Scientist: The target is dephospho-CoA kinase from Mycoplasmatota: MIAIIGKIGVGKTTFSKKLIERGFSVFNCDEFVQKSYQKGNEGYEAIKNQIGDFLCDENGVSKRKIKSWISQNPYNIDLLEKAIFPIVDKAIKMGKFDFVEIPKLIGKNYDFSKLFDIILCLETPEKIRGKNMTKRGVDNLTKMAISEKNAPKLMKNAIFGQIPIVNIFANNLCDDALFELILTILFANS

The starting minibinder is: MSEEEEKRLEEFLKKFEIFKKAVEEVLEKNKDRKGLELKLEIWYNPETGEYQFIIDFRLKEKE

Modelled complex:
């Protein structure tokens, strides 16, 4: 099982779609969490019971309320992670995915690194990454806050001495020749 | 070197050789691709006796 990490706007989701077209199974942690926030789902119940229903509306967990709540006190992210990440961990362990698109492997309250045989770290020039975030409607303040949170260098340093890391830096991570290069390395042991 | 340390090194070298062969294949197929850089790093932690390798491919545009 291979983890896919990289900064927001690097093109992880586009890369993952290309993997799916090639017949690989890909678990997207952010999409899973979003679905789990729907009323009656596991993430909704965990947030309601462990934090409070003030983060919820008629549809489930409100992303707007979470964003506001975390901005009031940055430590609130620890409470969110403690509620949600056990559900994510279980979902990854229960699935037999080829790849997992995950924003962060190791933090204060979690360590997903042991689930993986290889870490694929994707990088692109900051100029190109900035353009990608603009196309998605991400404002400048949000870009700055998110970019520093998901720095690939910090993630690699946290995994030292355990799991092989394949780091790819390019302008276009979905270039066909580069994509075949990446697959050749990742599946060398198959 | 203890039996445990020797086994850990042997397991690492076996895995590294497989990835090294794959890297050699990639370099041969891409030898004409300008701006391709490779770094292959091997790390050893004397406190845990663990080995790590990092394969870093960078495709930089020349400007």

All structures and binding outcomes here are computed predictions, not measurements.

What does N30D+R33P do to the binder?

Colleague: It is predicted to diminish binding sharply. Binder Asn30, in the helix, grazes target Leu181, while loop residue Arg33 forms a salt bridge with target Asp175. Proline cannot keep that bridge, but the variant has no reliable placement to inspect. The starting design remains the reference.

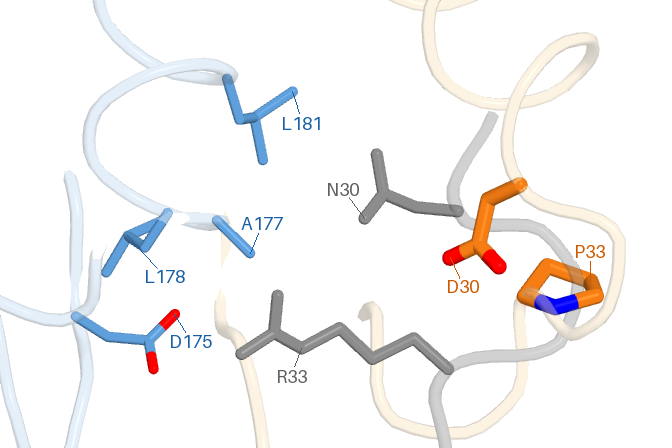
N30D+R33P near target Asp175 and Leu181, with old side chains gray, new ones orange and target residues blue. These views use one predicted model apiece and draw its polar contacts as dashes; the description keeps to bonds found in a majority of the models.

Scientist: What about R33Q+I55V?

Colleague: The modelled interaction gets much weaker. Binder Gln33 loses the salt bridge, while Val55, in the second strand, keeps the backbone hydrogen bonds to target Ile165 and Asn167. Some packing elsewhere, against target Gly161, Pro164 and Ile185, also goes. Either substitution could be responsible.

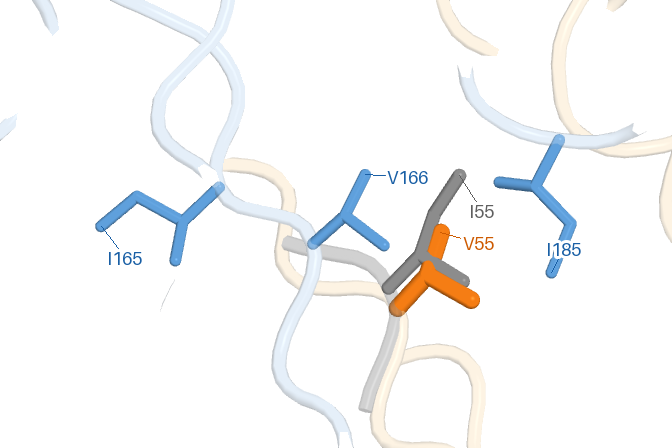
I55V with target Ile165, Val166 and Ile185.

Scientist: And Y51S+R58Y, both in that strand?

Colleague: Predicted binding diminishes greatly, with no dependable pose. Binder Tyr51 only brushes target Gly161, but Arg58 pairs with target Glu123 and rests against Phe169. Losing that charge pair may contribute.

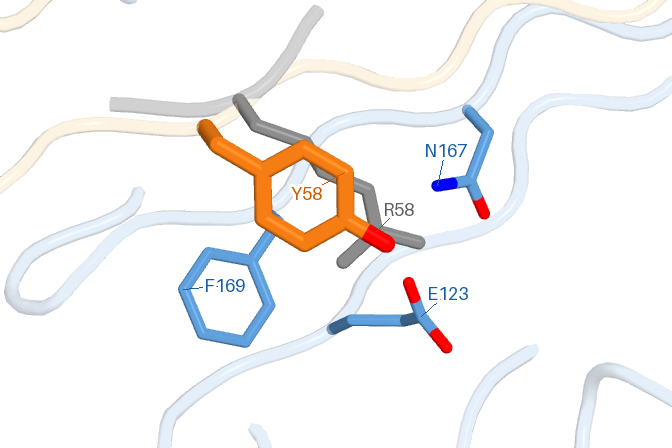
R58Y overlaid on the reference pose, with target Glu123 and Phe169.

Scientist: How does N45E+R58L fare?

Colleague: The modelled interaction is far weaker, and the placement uncertain. Leucine cannot form the bridge to target Glu123, and glutamate puts a charge where binder Asn45, in the first strand, meets target Phe160. Their effects cannot be separated.

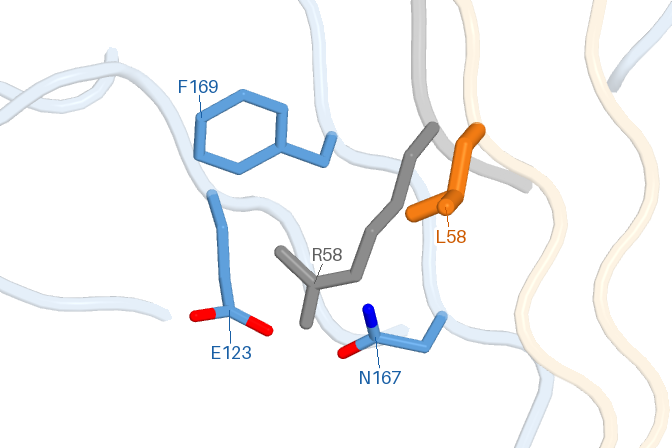
R58L with target Glu123, Asn167 and Phe169.

Scientist: What happens with I55Y?

Colleague: It is predicted to diminish binding severely. Binder Ile55 pairs its backbone with target Ile165 and Asn167, and with tyrosine no convincing complex emerges. The larger ring may not fit beside the paired strands.

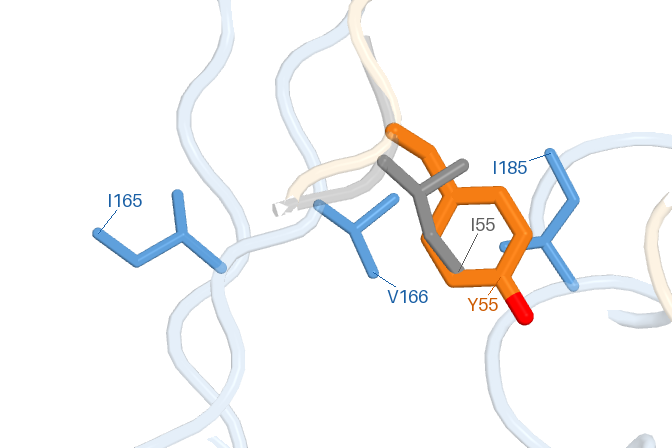
I55Y with target Ile165, Val166 and Ile185.

Scientist: And N30D alone?

Colleague: The modelled interaction gets much weaker, with no settled pose. Binder Asn30's faint contact hardly explains this, though a negative charge may be unwelcome beside the target's nonpolar Leu181. This substitution could suffice to account for the N30D+R33P result.

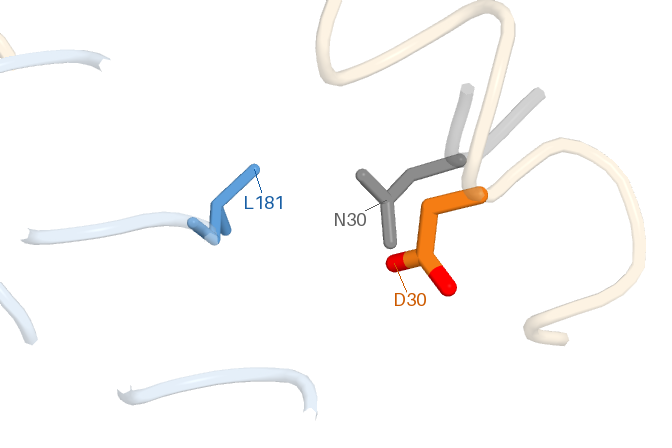
N30D with target Leu181.

Scientist: What about F19L+N30E, in the helix?

Colleague: Predicted binding diminishes steeply, leaving no trustworthy placement. Binder Phe19 lies against target Ile118 and Ile185, and leucine offers less surface. Position 30 also turns acidic again, so either could matter.

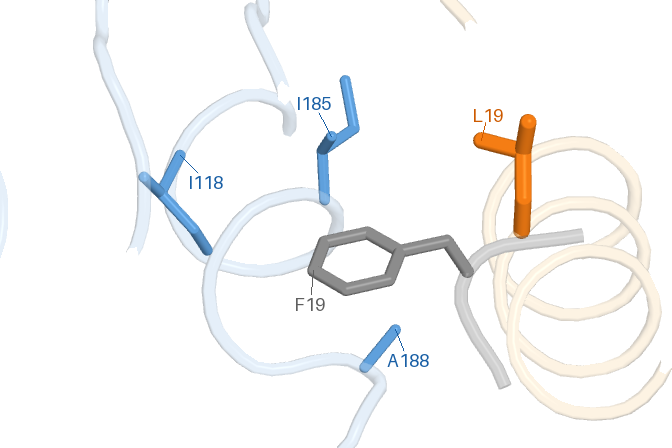
F19L with target Ile118, Ile185 and Ala188.

Scientist: What does I18F+D56Q do?

Colleague: It makes the modelled interaction far weaker. The binder's helical Ile18 contacts target Ala188 and Asn189, and its strand residue Asp56 hydrogen-bonds to target Asn167. Both replacements are larger and might disturb that fit, but there is no reliable pose to check.

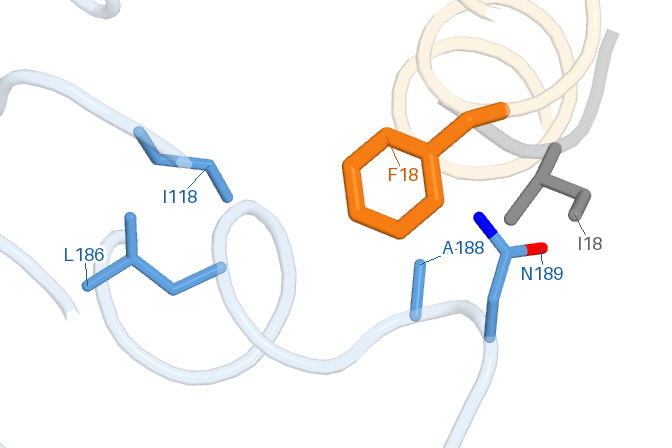
I18F with target Ile118, Ala188 and Asn189.

Scientist: And E25L+I54M?

Colleague: The pair is predicted to diminish binding greatly. Binder Leu25, in the helix, gains contact with target Ala188, and Met54, in the strand, reaches target Asn167 as well as Ile165. However, the bridge to target Asp175 disappears, along with some helix packing against target Thr184 and Ile185. Those losses may outweigh the local gains.

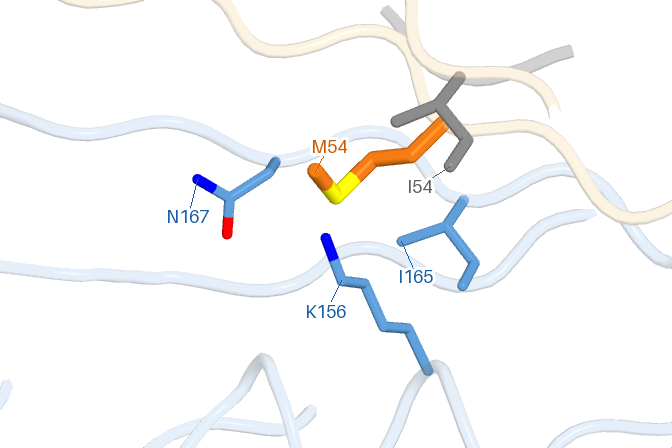
I54M with target Lys156, Ile165 and Asn167.

Scientist: How does F57I fare?

Colleague: It is predicted to boost binding, and becomes the reference. Like phenylalanine, binder Ile57 makes backbone hydrogen bonds to target Asn167 and Phe169 and nestles against Ile168, Leu181 and Ile185. Binder Phe19 now reaches target Ala188, and binder Ile55 reaches target Val166, although binder Ala22, Val23 and Asp56 lose packing. A smaller, strand-favoring side chain may let the surfaces settle together better.

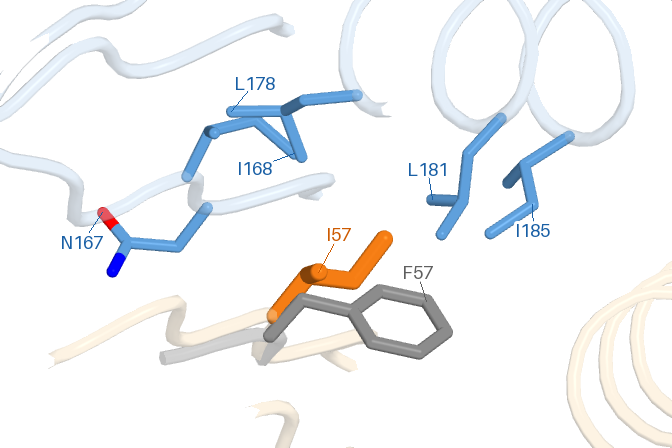
F57I with target Ile168, Leu181 and Ile185.

Scientist: What about I55V on this reference?

Colleague: The modelled interaction gets weaker. Binder Val55 keeps the strand pairing and its contact with target Val166, but loses target Ile185, which isoleucine reaches here. Binder Phe19 also loses target Ala188. Valine is probably too short to fill the space.

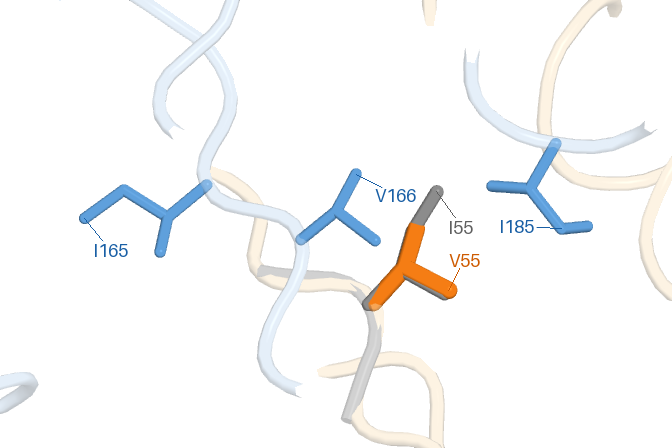
I55V beside target Ile165, Val166 and Ile185.

Scientist: And F12Y+R58Y?

Colleague: Predicted binding diminishes, and the pose shifts. Binder Tyr12, in the helix, makes fuller contact with target Gln162. Binder Tyr58 stays against target Phe169 but gives up the Glu123 bridge, and binder Ile54 loses target Ile165. The missing bridge is a plausible cause, even though arginine sits near the target's like-charged Lys156, but neither substitution is isolated.

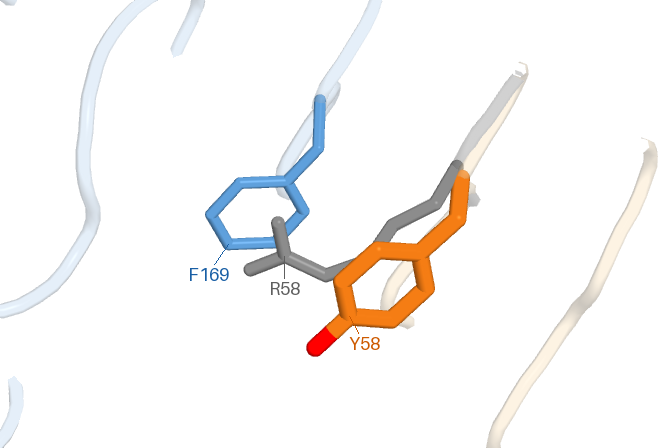
R58Y with target Phe169, the old binder overlaid on the new pose.

Scientist: What happens with K15I+I55D?

Colleague: The modelled interaction becomes much weaker, with no credible placement. Isoleucine cannot reproduce the hydrogen bond from the binder's helical Lys15 to the backbone of target Gln162. Aspartate puts a charge where binder Ile55 meets target Val166 and Ile185, which is probably costly, though both changes may contribute.

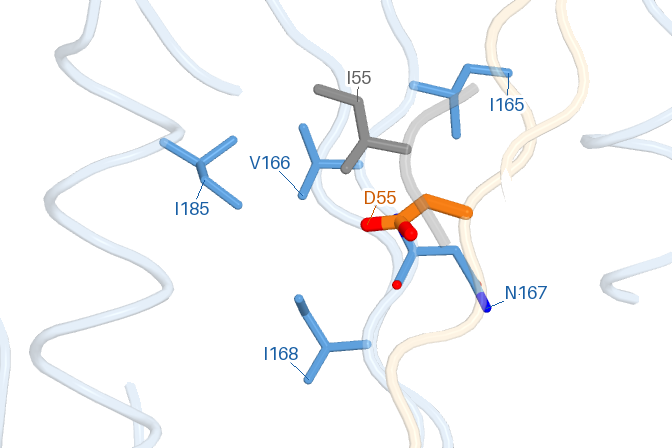
I55D overlaid on the reference pose, with target Val166 and Ile185.

Scientist: How about F19I+A22R?

Colleague: It is predicted to diminish binding sharply. Where alanine only skims the target helix, binder Arg22 hydrogen-bonds to the backbone of target Ile185. But binder Ile19 holds none of phenylalanine's contacts, and neighboring Ile18 loses target Ala188 and Asn189. The new bond apparently cannot make up for the lost packing.

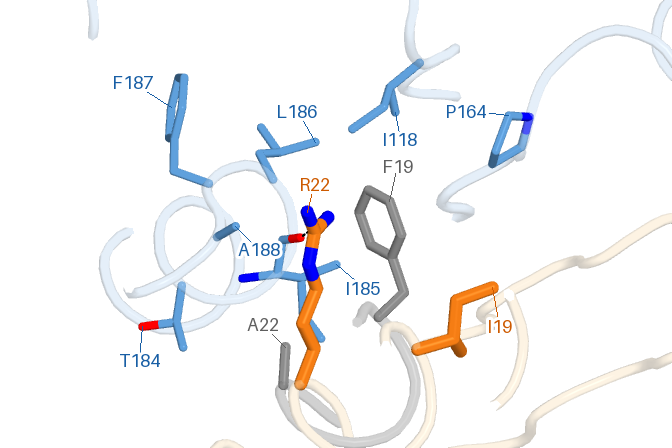
F19I+A22R with target Ile118, Ile185 and Ala188.

Scientist: And F12V+V26K?

Colleague: The modelled interaction gets far weaker, and no clear pose emerges. Binder Phe12 hardly meets target Gln162, whereas Val26, further along the helix, sits against target Leu181, Thr184 and Ile185. Lysine may suit that largely nonpolar patch poorly, though its effect alone is unknown.

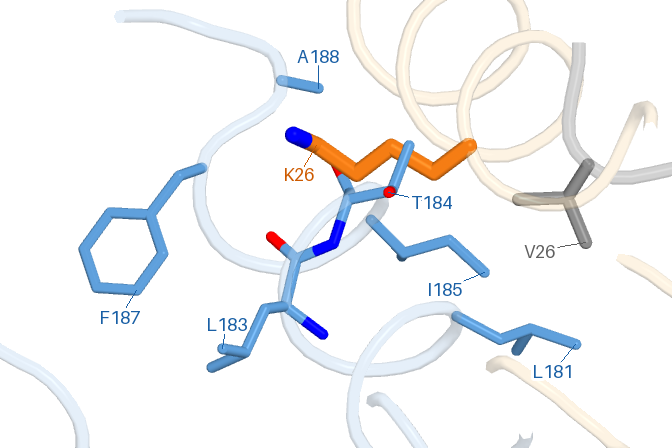
V26K overlaid on the reference pose, with target Leu181, Thr184 and Ile185.

Scientist: What does W43Y do?

Colleague: Predicted binding is essentially unchanged, so the reference stays. Binder Trp43, in the first strand, only grazes target Ile159, and tyrosine makes no lasting contact, so little seems to be at stake.

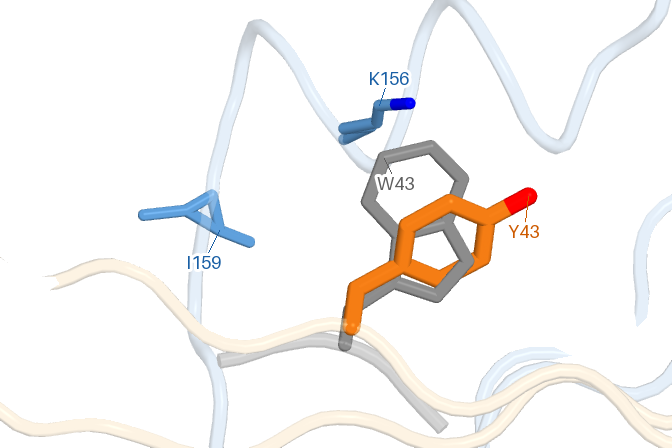
W43Y with target Lys156 and Ile159.

Scientist: And K15L+W43Y?

Colleague: The modelled interaction gets stronger, and both substitutions are kept. Binder Leu15 gives up the hydrogen bond to target Gln162 but lies against Asn189 as well as Pro164. Binder Glu50 gains packing with target Gln162, and binder Tyr51 a backbone hydrogen bond to it, while Tyr43 stays at the margin. Since W43Y alone is neutral, K15L probably drives the gain, perhaps because leucine suits the nonpolar proline ring.

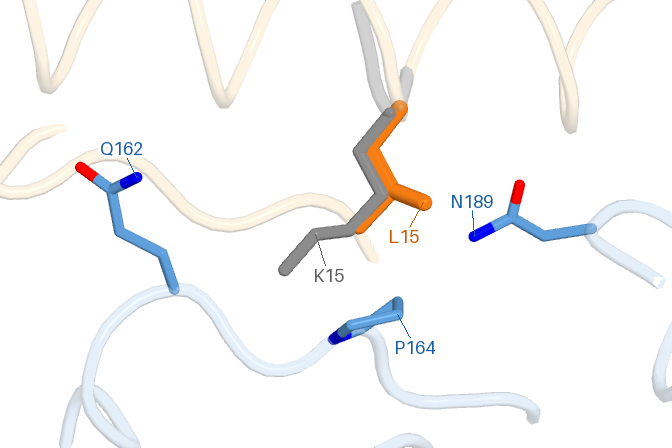
K15L with target Gln162, Pro164 and Asn189.

Scientist: Which design is best overall?

Colleague: The one carrying K15L+W43Y+F57I, whose modelled interaction is far stronger than the starting design's, with a confidently predicted interface: MSEEEEKRLEEFLKLFEIFKKAVEEVLEKNKDRKGLELKLEIYYNPETGEYQFIIDIRLKEKE

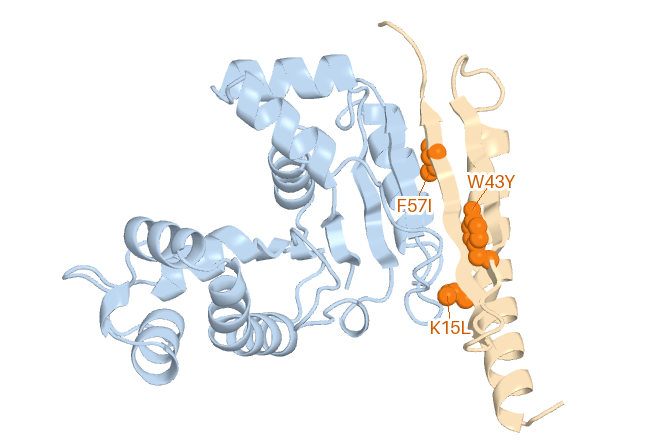
The final complex, with the target pale blue, the binder pale orange and the side chains of K15L+W43Y+F57I as orange spheres.

Scientist: What does this target want from a binder?

Colleague: The predictions favor a strand whose positions 53, 55, 57 and 59 pair through the backbone with target Ile165, Asn167 and Phe169. Isoleucine does better than valine or tyrosine at binder position 55, and better than phenylalanine at 57. Alongside, they favor a nonpolar helix face of binder Leu15, Ile18, Phe19 and Val26, covering target Pro164, Ile118 and the stretch from Leu181 to Asn189. The favored designs also keep binder Arg33 and Arg58 opposite target Asp175 and Glu123.

The predictions argue against aspartate at binder position 30. Less certainly, because the evidence comes from paired substitutions, they discourage charges at binder positions 26 and 55, a smaller side chain at 19, and removing either of those arginines.